Student: The target is a bacterial anti-sigma factor antagonist: MNLVFDIIKISQVTTDKLDYATIIFKALLPKKVDIDNSKDLWIFFKTLISGGALKIYVDLKELEYIDSSGIGVMINTAKVIRKQNGDIVLANVSDEIKYIFKVINLENFIKIYKTEVEALKTFRYVG

The starting nanobody, numbered sequentially along its chain, is: QVQLVESGGGLVQPGRSLRLSCAASGYTIGDDYMAWYRQAPGKQRELVASIFPFGVIFYADSVKGRFTISRDNGKNTVYLQMNSLKPEDTAVYYCNVALLAYWGQGTQVTVSS

All structures and outcomes here are computed predictions, not experimental measurements.

What does the binder mutation Phe52→Ile do?

Tutor: Phe52, in CDR2, rests against the target's Ile71, Ile75 and Ile104. The variant is inferior by the score and has no reliably predicted pose. Isoleucine is also hydrophobic, but probably cannot cover this patch as a broad ring does. The starting design remains the template, meaning the best design so far, on which the next variant is built.

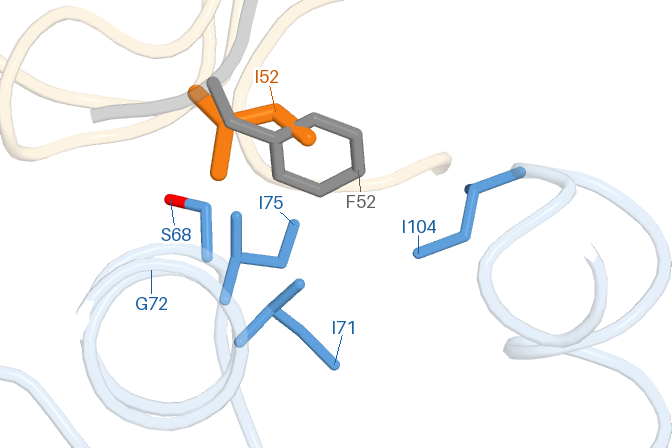
Phe52→Ile beside target Ile71, Ile75 and Ile104, with the old side chain gray, the new one orange and target residues blue. Each close-up shows one of several predicted models, with close polar atoms joined by dashes; a bond that most other predictions lack is treated as absent in the text.

Student: What about Tyr33→Thr in CDR1?

Tutor: Tyr33 touches the target's Ser68. This mutation is predicted to be harmful, and the binder can no longer be placed with confidence. The tyrosine may do more than its modest contact suggests, perhaps supporting the neighbouring binder loops.

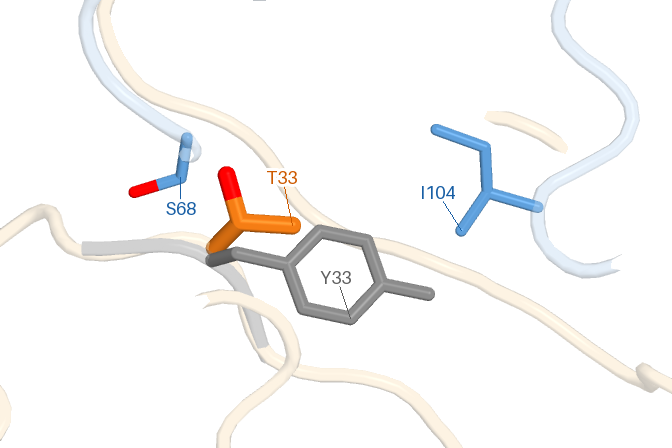
Tyr33→Thr near target Ser68 and Ile104, with the variant laid onto the template's pose.

Student: And Leu99→Ile in CDR3?

Tutor: Leu99 meets the target's Asp67, Ser68, Ile71, Ile100 and Ile104. The swap is predicted to be harmless but brings no gain, so the template keeps leucine. The pose shifts, putting Ile99 against target Ser68, Ile71, Ile75 and Ile104. The binder's Phe52 gains target Leu106 and Phe109, while its Asp32 loses a hydrogen bond to target Ser68. These and other exchanges seem to cancel out.

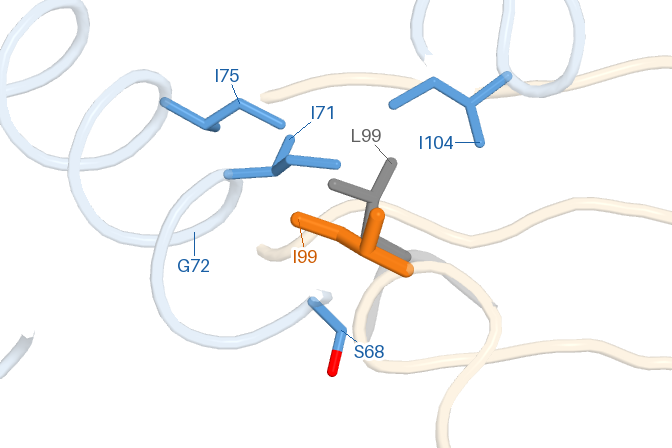
Leu99→Ile among target Ser68, Ile71, Ile75 and Ile104, with the old binder laid onto the new pose.

Student: How does Phe58→Leu fare?

Tutor: Phe58, in CDR2, lies against the target's Ile75 and Phe109. The variant outperforms the template in silico, so Leu58 is carried forward. It keeps the contact with target Phe109 and, in this model, loses Ile75. A smaller, flexible hydrophobic group may fit more comfortably, although the contacts alone do not explain the gain.

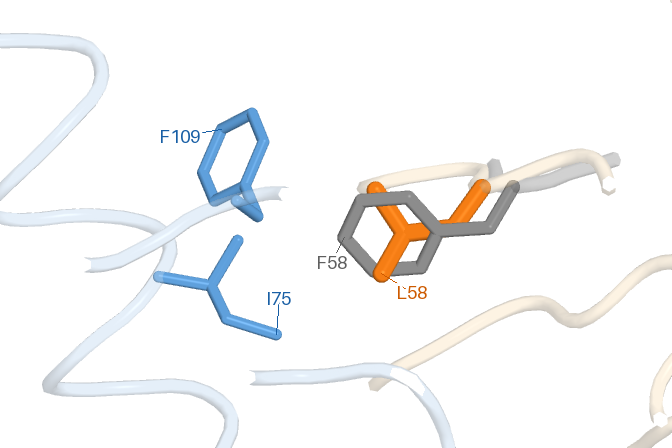
Phe58→Leu next to target Ile75 and Phe109.

Student: What happens with Tyr33→Phe, Phe52→Ser and Pro53→Tyr together?

Tutor: Tyr33 and CDR2's Pro53 both touch target Ser68, and Phe52 covers the target's isoleucine patch. The combination is far inferior by the score, with no dependable pose. Serine could leave the patch uncovered and tyrosine could crowd the proline's site, but their effects cannot be separated.

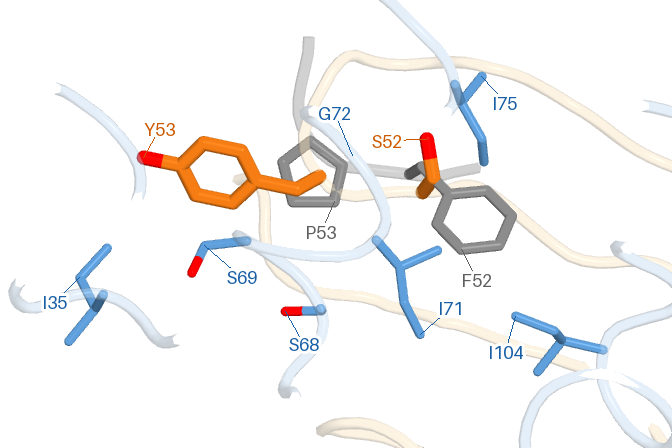
Phe52→Ser and Pro53→Tyr with target Ser68, Ile71, Ile75 and Ile104.

Student: And Tyr33→Phe alone?

Tutor: This removes only the hydroxyl from the residue beside target Ser68. It is predicted to be very harmful, and the binder's placement becomes uncertain, so this mutation could by itself account for the previous result. The hydroxyl appears to matter, though no modelled hydrogen bond to the target explains why.

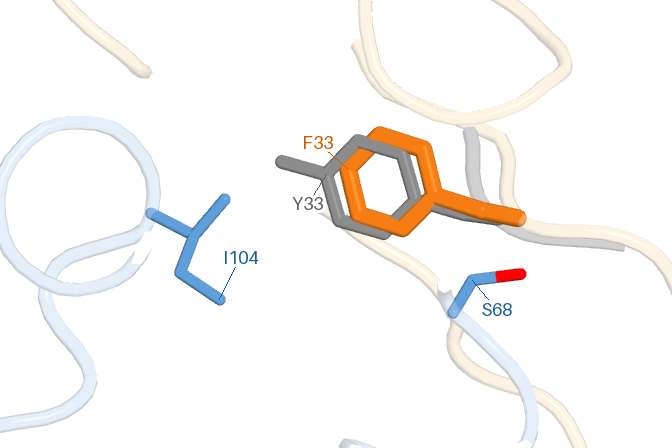
Tyr33→Phe near target Ser68 and Ile104.

Student: What does Leu99→Lys do?

Tutor: In the current template, Leu99 contacts the target's Asp67, Ser68, Ile71 and Ile104. The variant badly underperforms in silico and yields no convincing complex. Lysine might seem a partner for the aspartate, but burying its charge beside the isoleucines probably costs more than such a pairing returns.

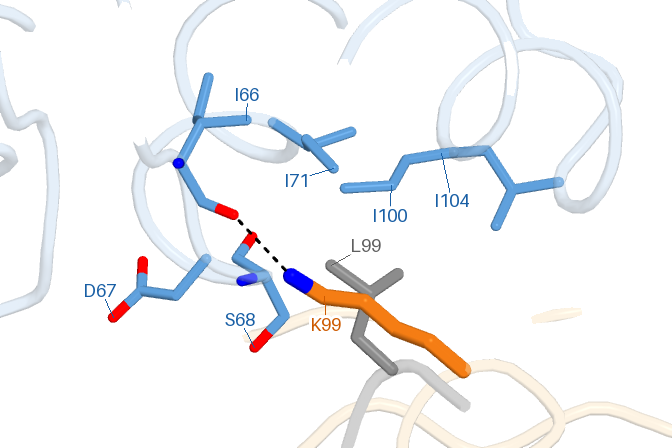
Leu99→Lys among target Asp67, Ser68, Ile71 and Ile104.

Student: How about Phe54→Val?

Tutor: Phe54, in CDR2, spans the target's Trp42, Gly72, Val73 and Asn76. Valine is inferior by the score. It still reaches target Gly72 and Asn76 but loses Trp42 and Val73, which suggests that it is too short for the hydrophobic part of this site.

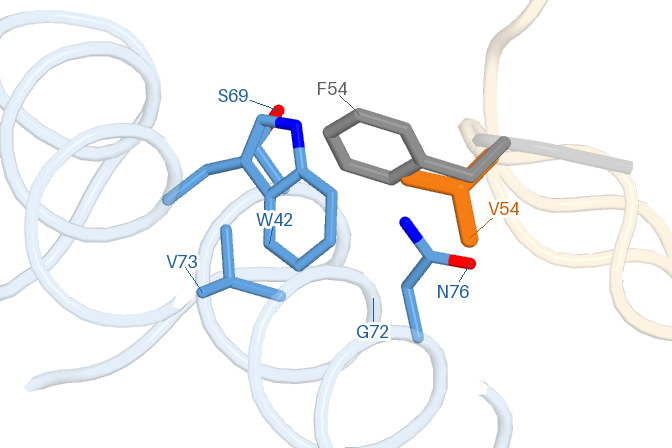
Phe54→Val facing target Trp42, Gly72, Val73 and Asn76.

Student: And Val56→Ala, in the same loop?

Tutor: Val56 sits against the target's Ile75 and Lys79. This variant is far superior by the score and becomes the template. Ala56 lies against target Gly72 and Ile75, while binder Phe52 gains target Ser68 and binder Phe54 gains target Ser38 and Lys39. The smaller side chain probably lets the loop settle closer to the target helix, improving the fit of its neighbours.

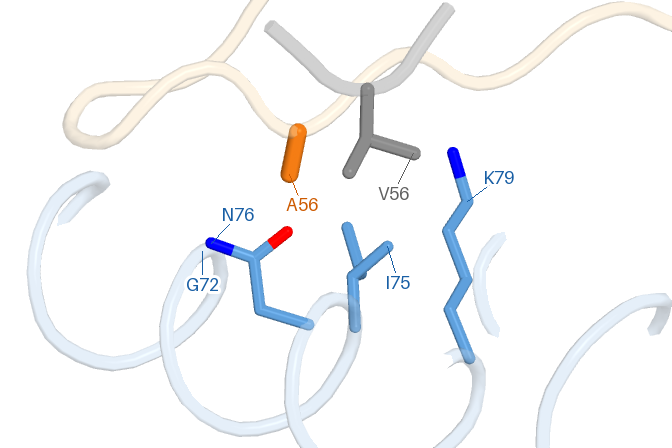
Val56→Ala beside target Gly72, Ile75, Asn76 and Lys79.

Student: What comes of combining Phe52→Asp, Phe54→Thr and Ala56→Gln?

Tutor: Phe52 now covers target Ser68, Ile71, Gly72, Ile75 and Ile104. Phe54 meets target Ser38, Lys39, Ser69 and Val73, with a backbone hydrogen bond to Asn76, and Ala56 touches target Gly72 and Ile75. The set is predicted to be very harmful, and no trustworthy pose emerges. Making all these side chains polar likely strips away much of the hydrophobic interface.

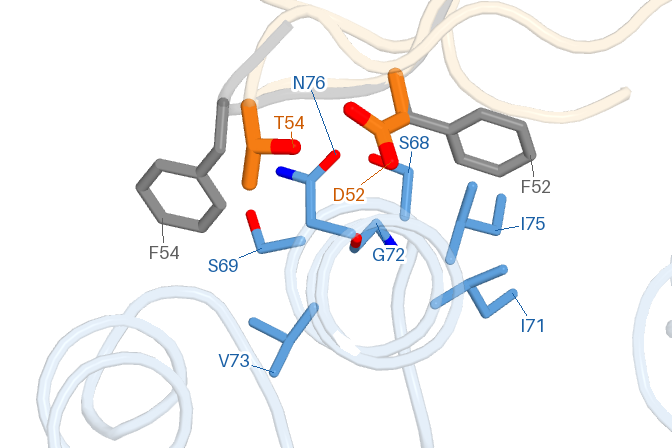
Phe52→Asp and Phe54→Thr near target Ile71, Val73 and Ile75, with the variant laid onto the template's pose.

Student: What about Pro53→Ser?

Tutor: Pro53 rests on the target's Ser68 and Ser69. The variant underperforms in silico. Ser53 hydrogen-bonds to target Ser68 through both backbone and side chain, and still touches Ser69. However, target Ser68 loses its hydrogen bond with binder Asp32 and its contact with binder Phe52, and binder Phe54 leaves target Ser38. Proline's rigidity may be worth more than the new bonds.

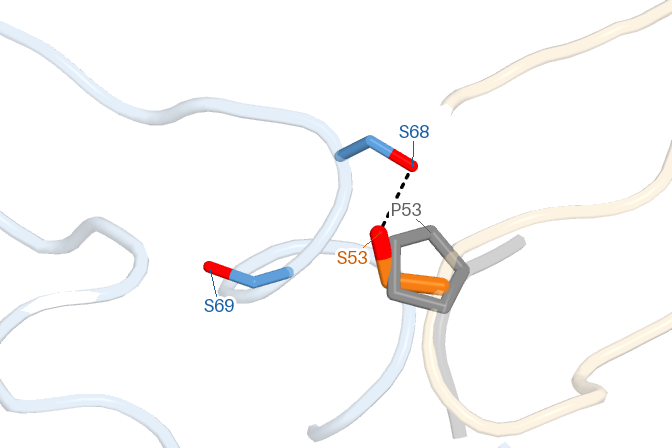
Pro53→Ser beside target Ser68 and Ser69.

Student: How does Leu58→Ile compare?

Tutor: Leu58 touches both Ile75 and Phe109 of the target in this template. Its isomer is far inferior by the score. Ile58 retains only target Ile75, so branching nearer the backbone seems to put the target's Phe109 ring out of reach.

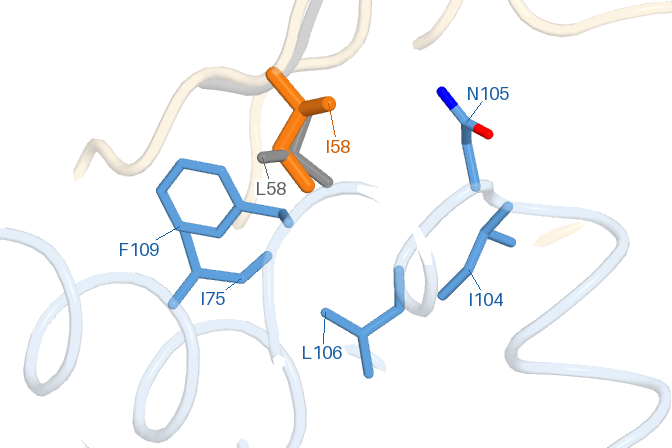
Leu58→Ile with target Ile75, Asn105 and Phe109.

Student: What if Tyr33→Ile, Pro53→Tyr and Leu99→Gly come together?

Tutor: All the original residues border target Ser68, with Leu99 also reaching target Asp67, Ile71 and Ile104. This variant falls far below the template by the score and has no settled pose. Glycine removes a hydrophobic side chain, and the other positions have already looked sensitive, so any of the mutations could contribute.

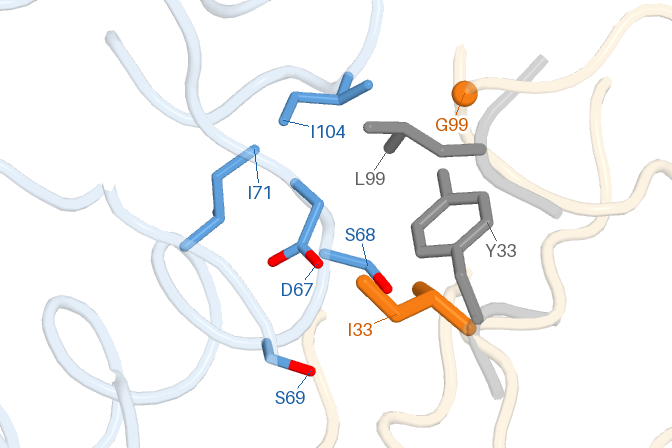
Leu99→Gly and Tyr33→Ile near target Asp67, Ser68, Ile71 and Ile104, with the variant laid onto the template's pose.

Student: And Phe52→Leu with Ile57→Thr and Leu58→Asn?

Tutor: Within CDR2, Phe52 covers the target's isoleucine patch, Ile57 makes a backbone hydrogen bond to target Lys79, and Leu58 meets target Ile75 and Phe109. Together the mutations are predicted to be very harmful, leaving the binding geometry unresolved. Reduced hydrophobic coverage around target Ile75 is a plausible cause, though no single mutation can be blamed.

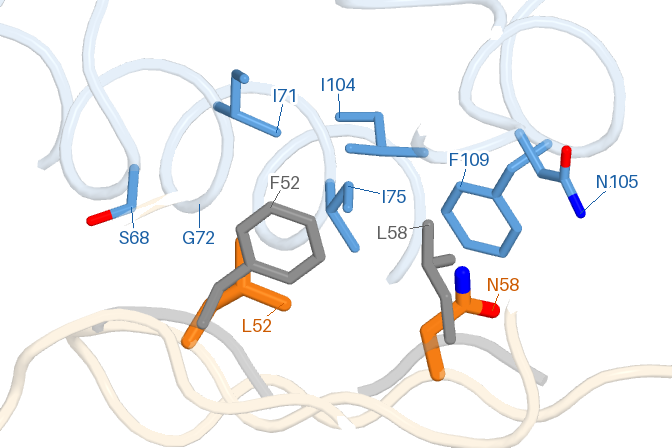
Phe52→Leu and Leu58→Asn with target Ile71, Ile75, Ile104 and Phe109.

Student: What do Asp31→Asn, Phe54→Asp and Ala56→Phe do?

Tutor: Asp31, in CDR1, has no consistent target contact. Phe54 lies against target Ser38, Lys39, Ser69 and Val73, and Ala56 against target Gly72 and Ile75. The variant greatly underperforms in silico. Asn31 stays free, Asp54 forms a salt bridge with target Lys79, and Phe56 reaches target Ile75 and Phe109. Meanwhile binder Phe52 loses target Ser68 and Gly72. The new interactions apparently cannot make up for losing the ring at 54, adding bulk at 56, or both.

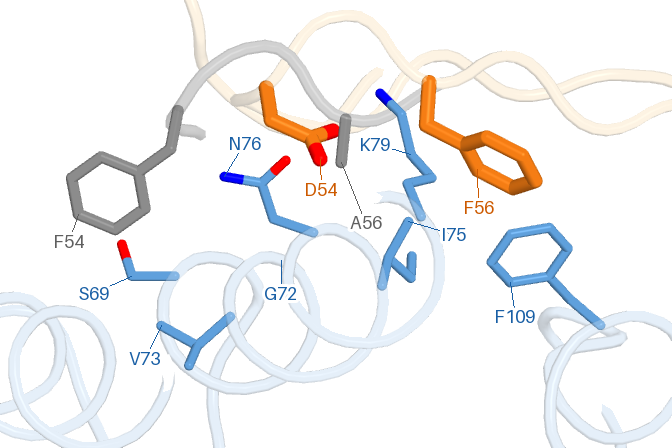
Phe54→Asp and Ala56→Phe among target Val73, Ile75, Lys79 and Phe109.

Student: How about Asp32→Asn, Pro53→Phe and Ala56→Val?

Tutor: Asp32, in CDR1, hydrogen-bonds to target Ser68, Pro53 touches target Ser68 and Ser69, and Ala56 sits by target Gly72 and Ile75. The result is far inferior by the score, and the complex cannot be modelled reliably. Restoring valine undoes an earlier large gain, which probably contributes, but the share of the other mutations is unknown.

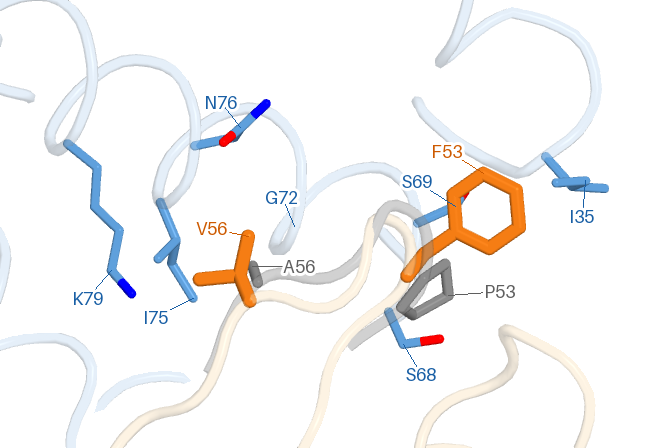
Pro53→Phe and Ala56→Val with target Ser68, Ser69, Gly72 and Ile75.

Student: What is the effect of Leu58→Tyr?

Tutor: Leu58 bridges the target's Ile75 and Phe109. Tyrosine here is predicted to be very harmful. It keeps target Phe109 and hydrogen-bonds to target Asn105 and Asn108, but leaves Ile75. Despite some gains elsewhere, binder Phe52 loses target Ser68 and Gly72, and binder Phe54 loses target Ser38. The larger ring may nudge CDR2 out of position, consistent with leucine's earlier advantage over phenylalanine.

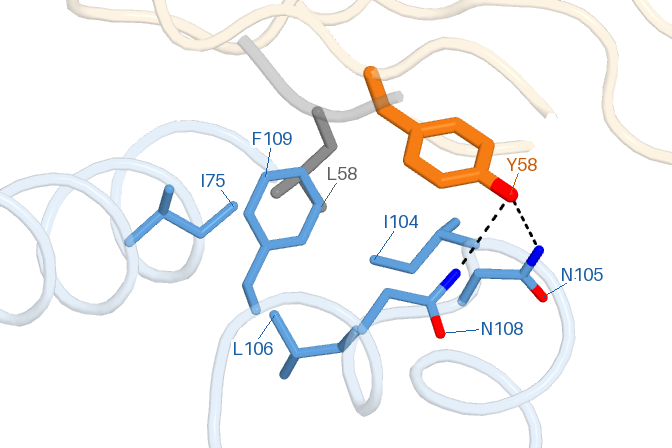
Leu58→Tyr beside target Ile75, Asn105, Asn108 and Phe109.

Student: And Tyr33→Glu?

Tutor: Tyr33 still leans on target Ser68. The variant underperforms in silico by a wide margin, with no clear placement on the target. Glutamate offers polar atoms but adds a charge and lacks the ring. Taken with the phenylalanine result, this suggests that the position needs ring and hydroxyl together.

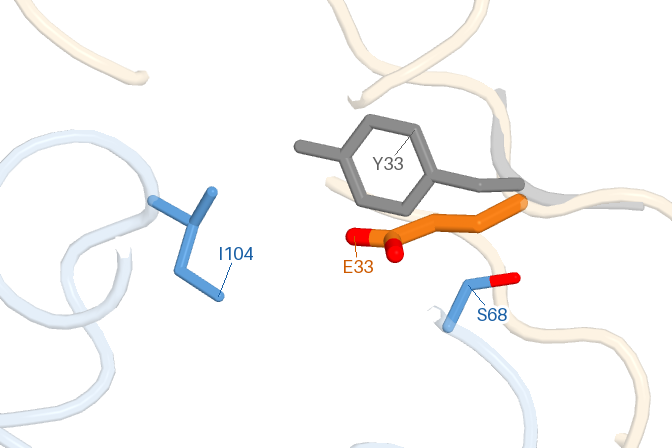
Tyr33→Glu near target Ser68 and Ile104, with the variant laid onto the template's pose.

Student: What about Phe52→Trp, Ala98→Lys and Ala101→Thr?

Tutor: Phe52 contacts target Ser68, Ile71, Gly72, Ile75 and Ile104, while neither CDR3 alanine steadily touches the target. The variant is superior by the score and becomes the template. Trp52 covers the same residues, and Lys98 and Thr101 make no lasting target contact. Binder Pro53 and Ala56 gain backbone hydrogen bonds to target Asn76, while binder Phe54 loses its own but reaches target Trp42. Binder Tyr37 loses target Val103, and binder Leu99 loses target Ile71. The broader ring may fill the patch better, but the CDR3 mutations could act indirectly, so the credit belongs to the set.

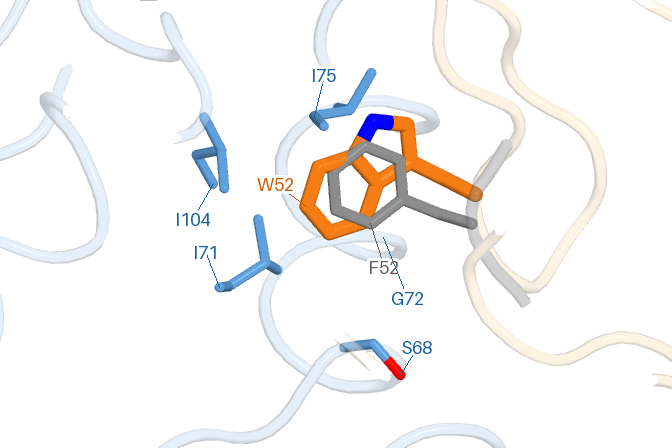
Phe52→Trp against target Ser68, Ile71, Gly72, Ile75 and Ile104.

Student: Which design is best overall?

Tutor: The one carrying Phe52→Trp, Val56→Ala, Phe58→Leu, Ala98→Lys and Ala101→Thr. It far outperforms the starting nanobody in silico, and its interface is predicted with confidence.

Its sequence is: QVQLVESGGGLVQPGRSLRLSCAASGYTIGDDYMAWYRQAPGKQRELVASIWPFGAILYADSVKGRFTISRDNGKNTVYLQMNSLKPEDTAVYYCNVKLLTYWGQGTQVTVSS

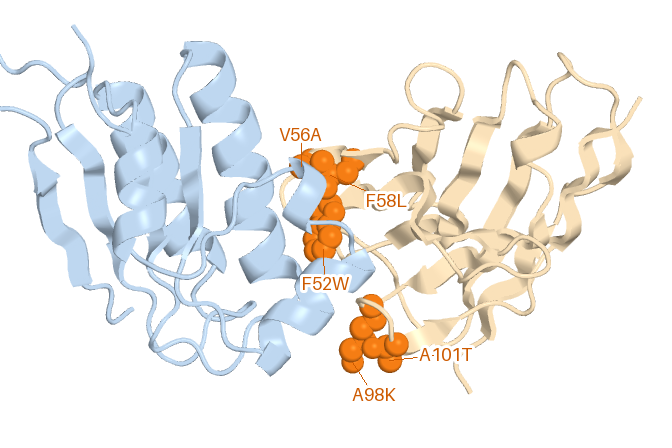
The final complex, with the target pale blue, the binder pale orange and the side chains that differ from the start as orange spheres.

Student: So what does this target want from a binder?

Tutor: The predictions favor a CDR2 that fits closely along the target helix from Ser68 to Lys79. On the binder, that means a large aromatic at 52 over target Ile71, Ile75 and Ile104, proline at 53, and phenylalanine at 54 reaching toward target Trp42 and Val73. A small alanine is favored at 56, and leucine at 58 against target Ile75 and Phe109. The loop's backbone adds hydrogen bonds to target Asn76 and Lys79.

Around target Ser68, the predictions favor keeping binder Tyr33 and a hydrophobic leucine or isoleucine at 99. Binder Asp32 supplies a hydrogen bond there, though no variant changes it alone.

They disfavor smaller or polar replacements for the rings at 52 and 54, extra bulk at 56, a ring or isoleucine at 58, and lysine at 99. In these models, new hydrogen bonds or a salt bridge do not pay off when they come at the expense of CDR2's close packing.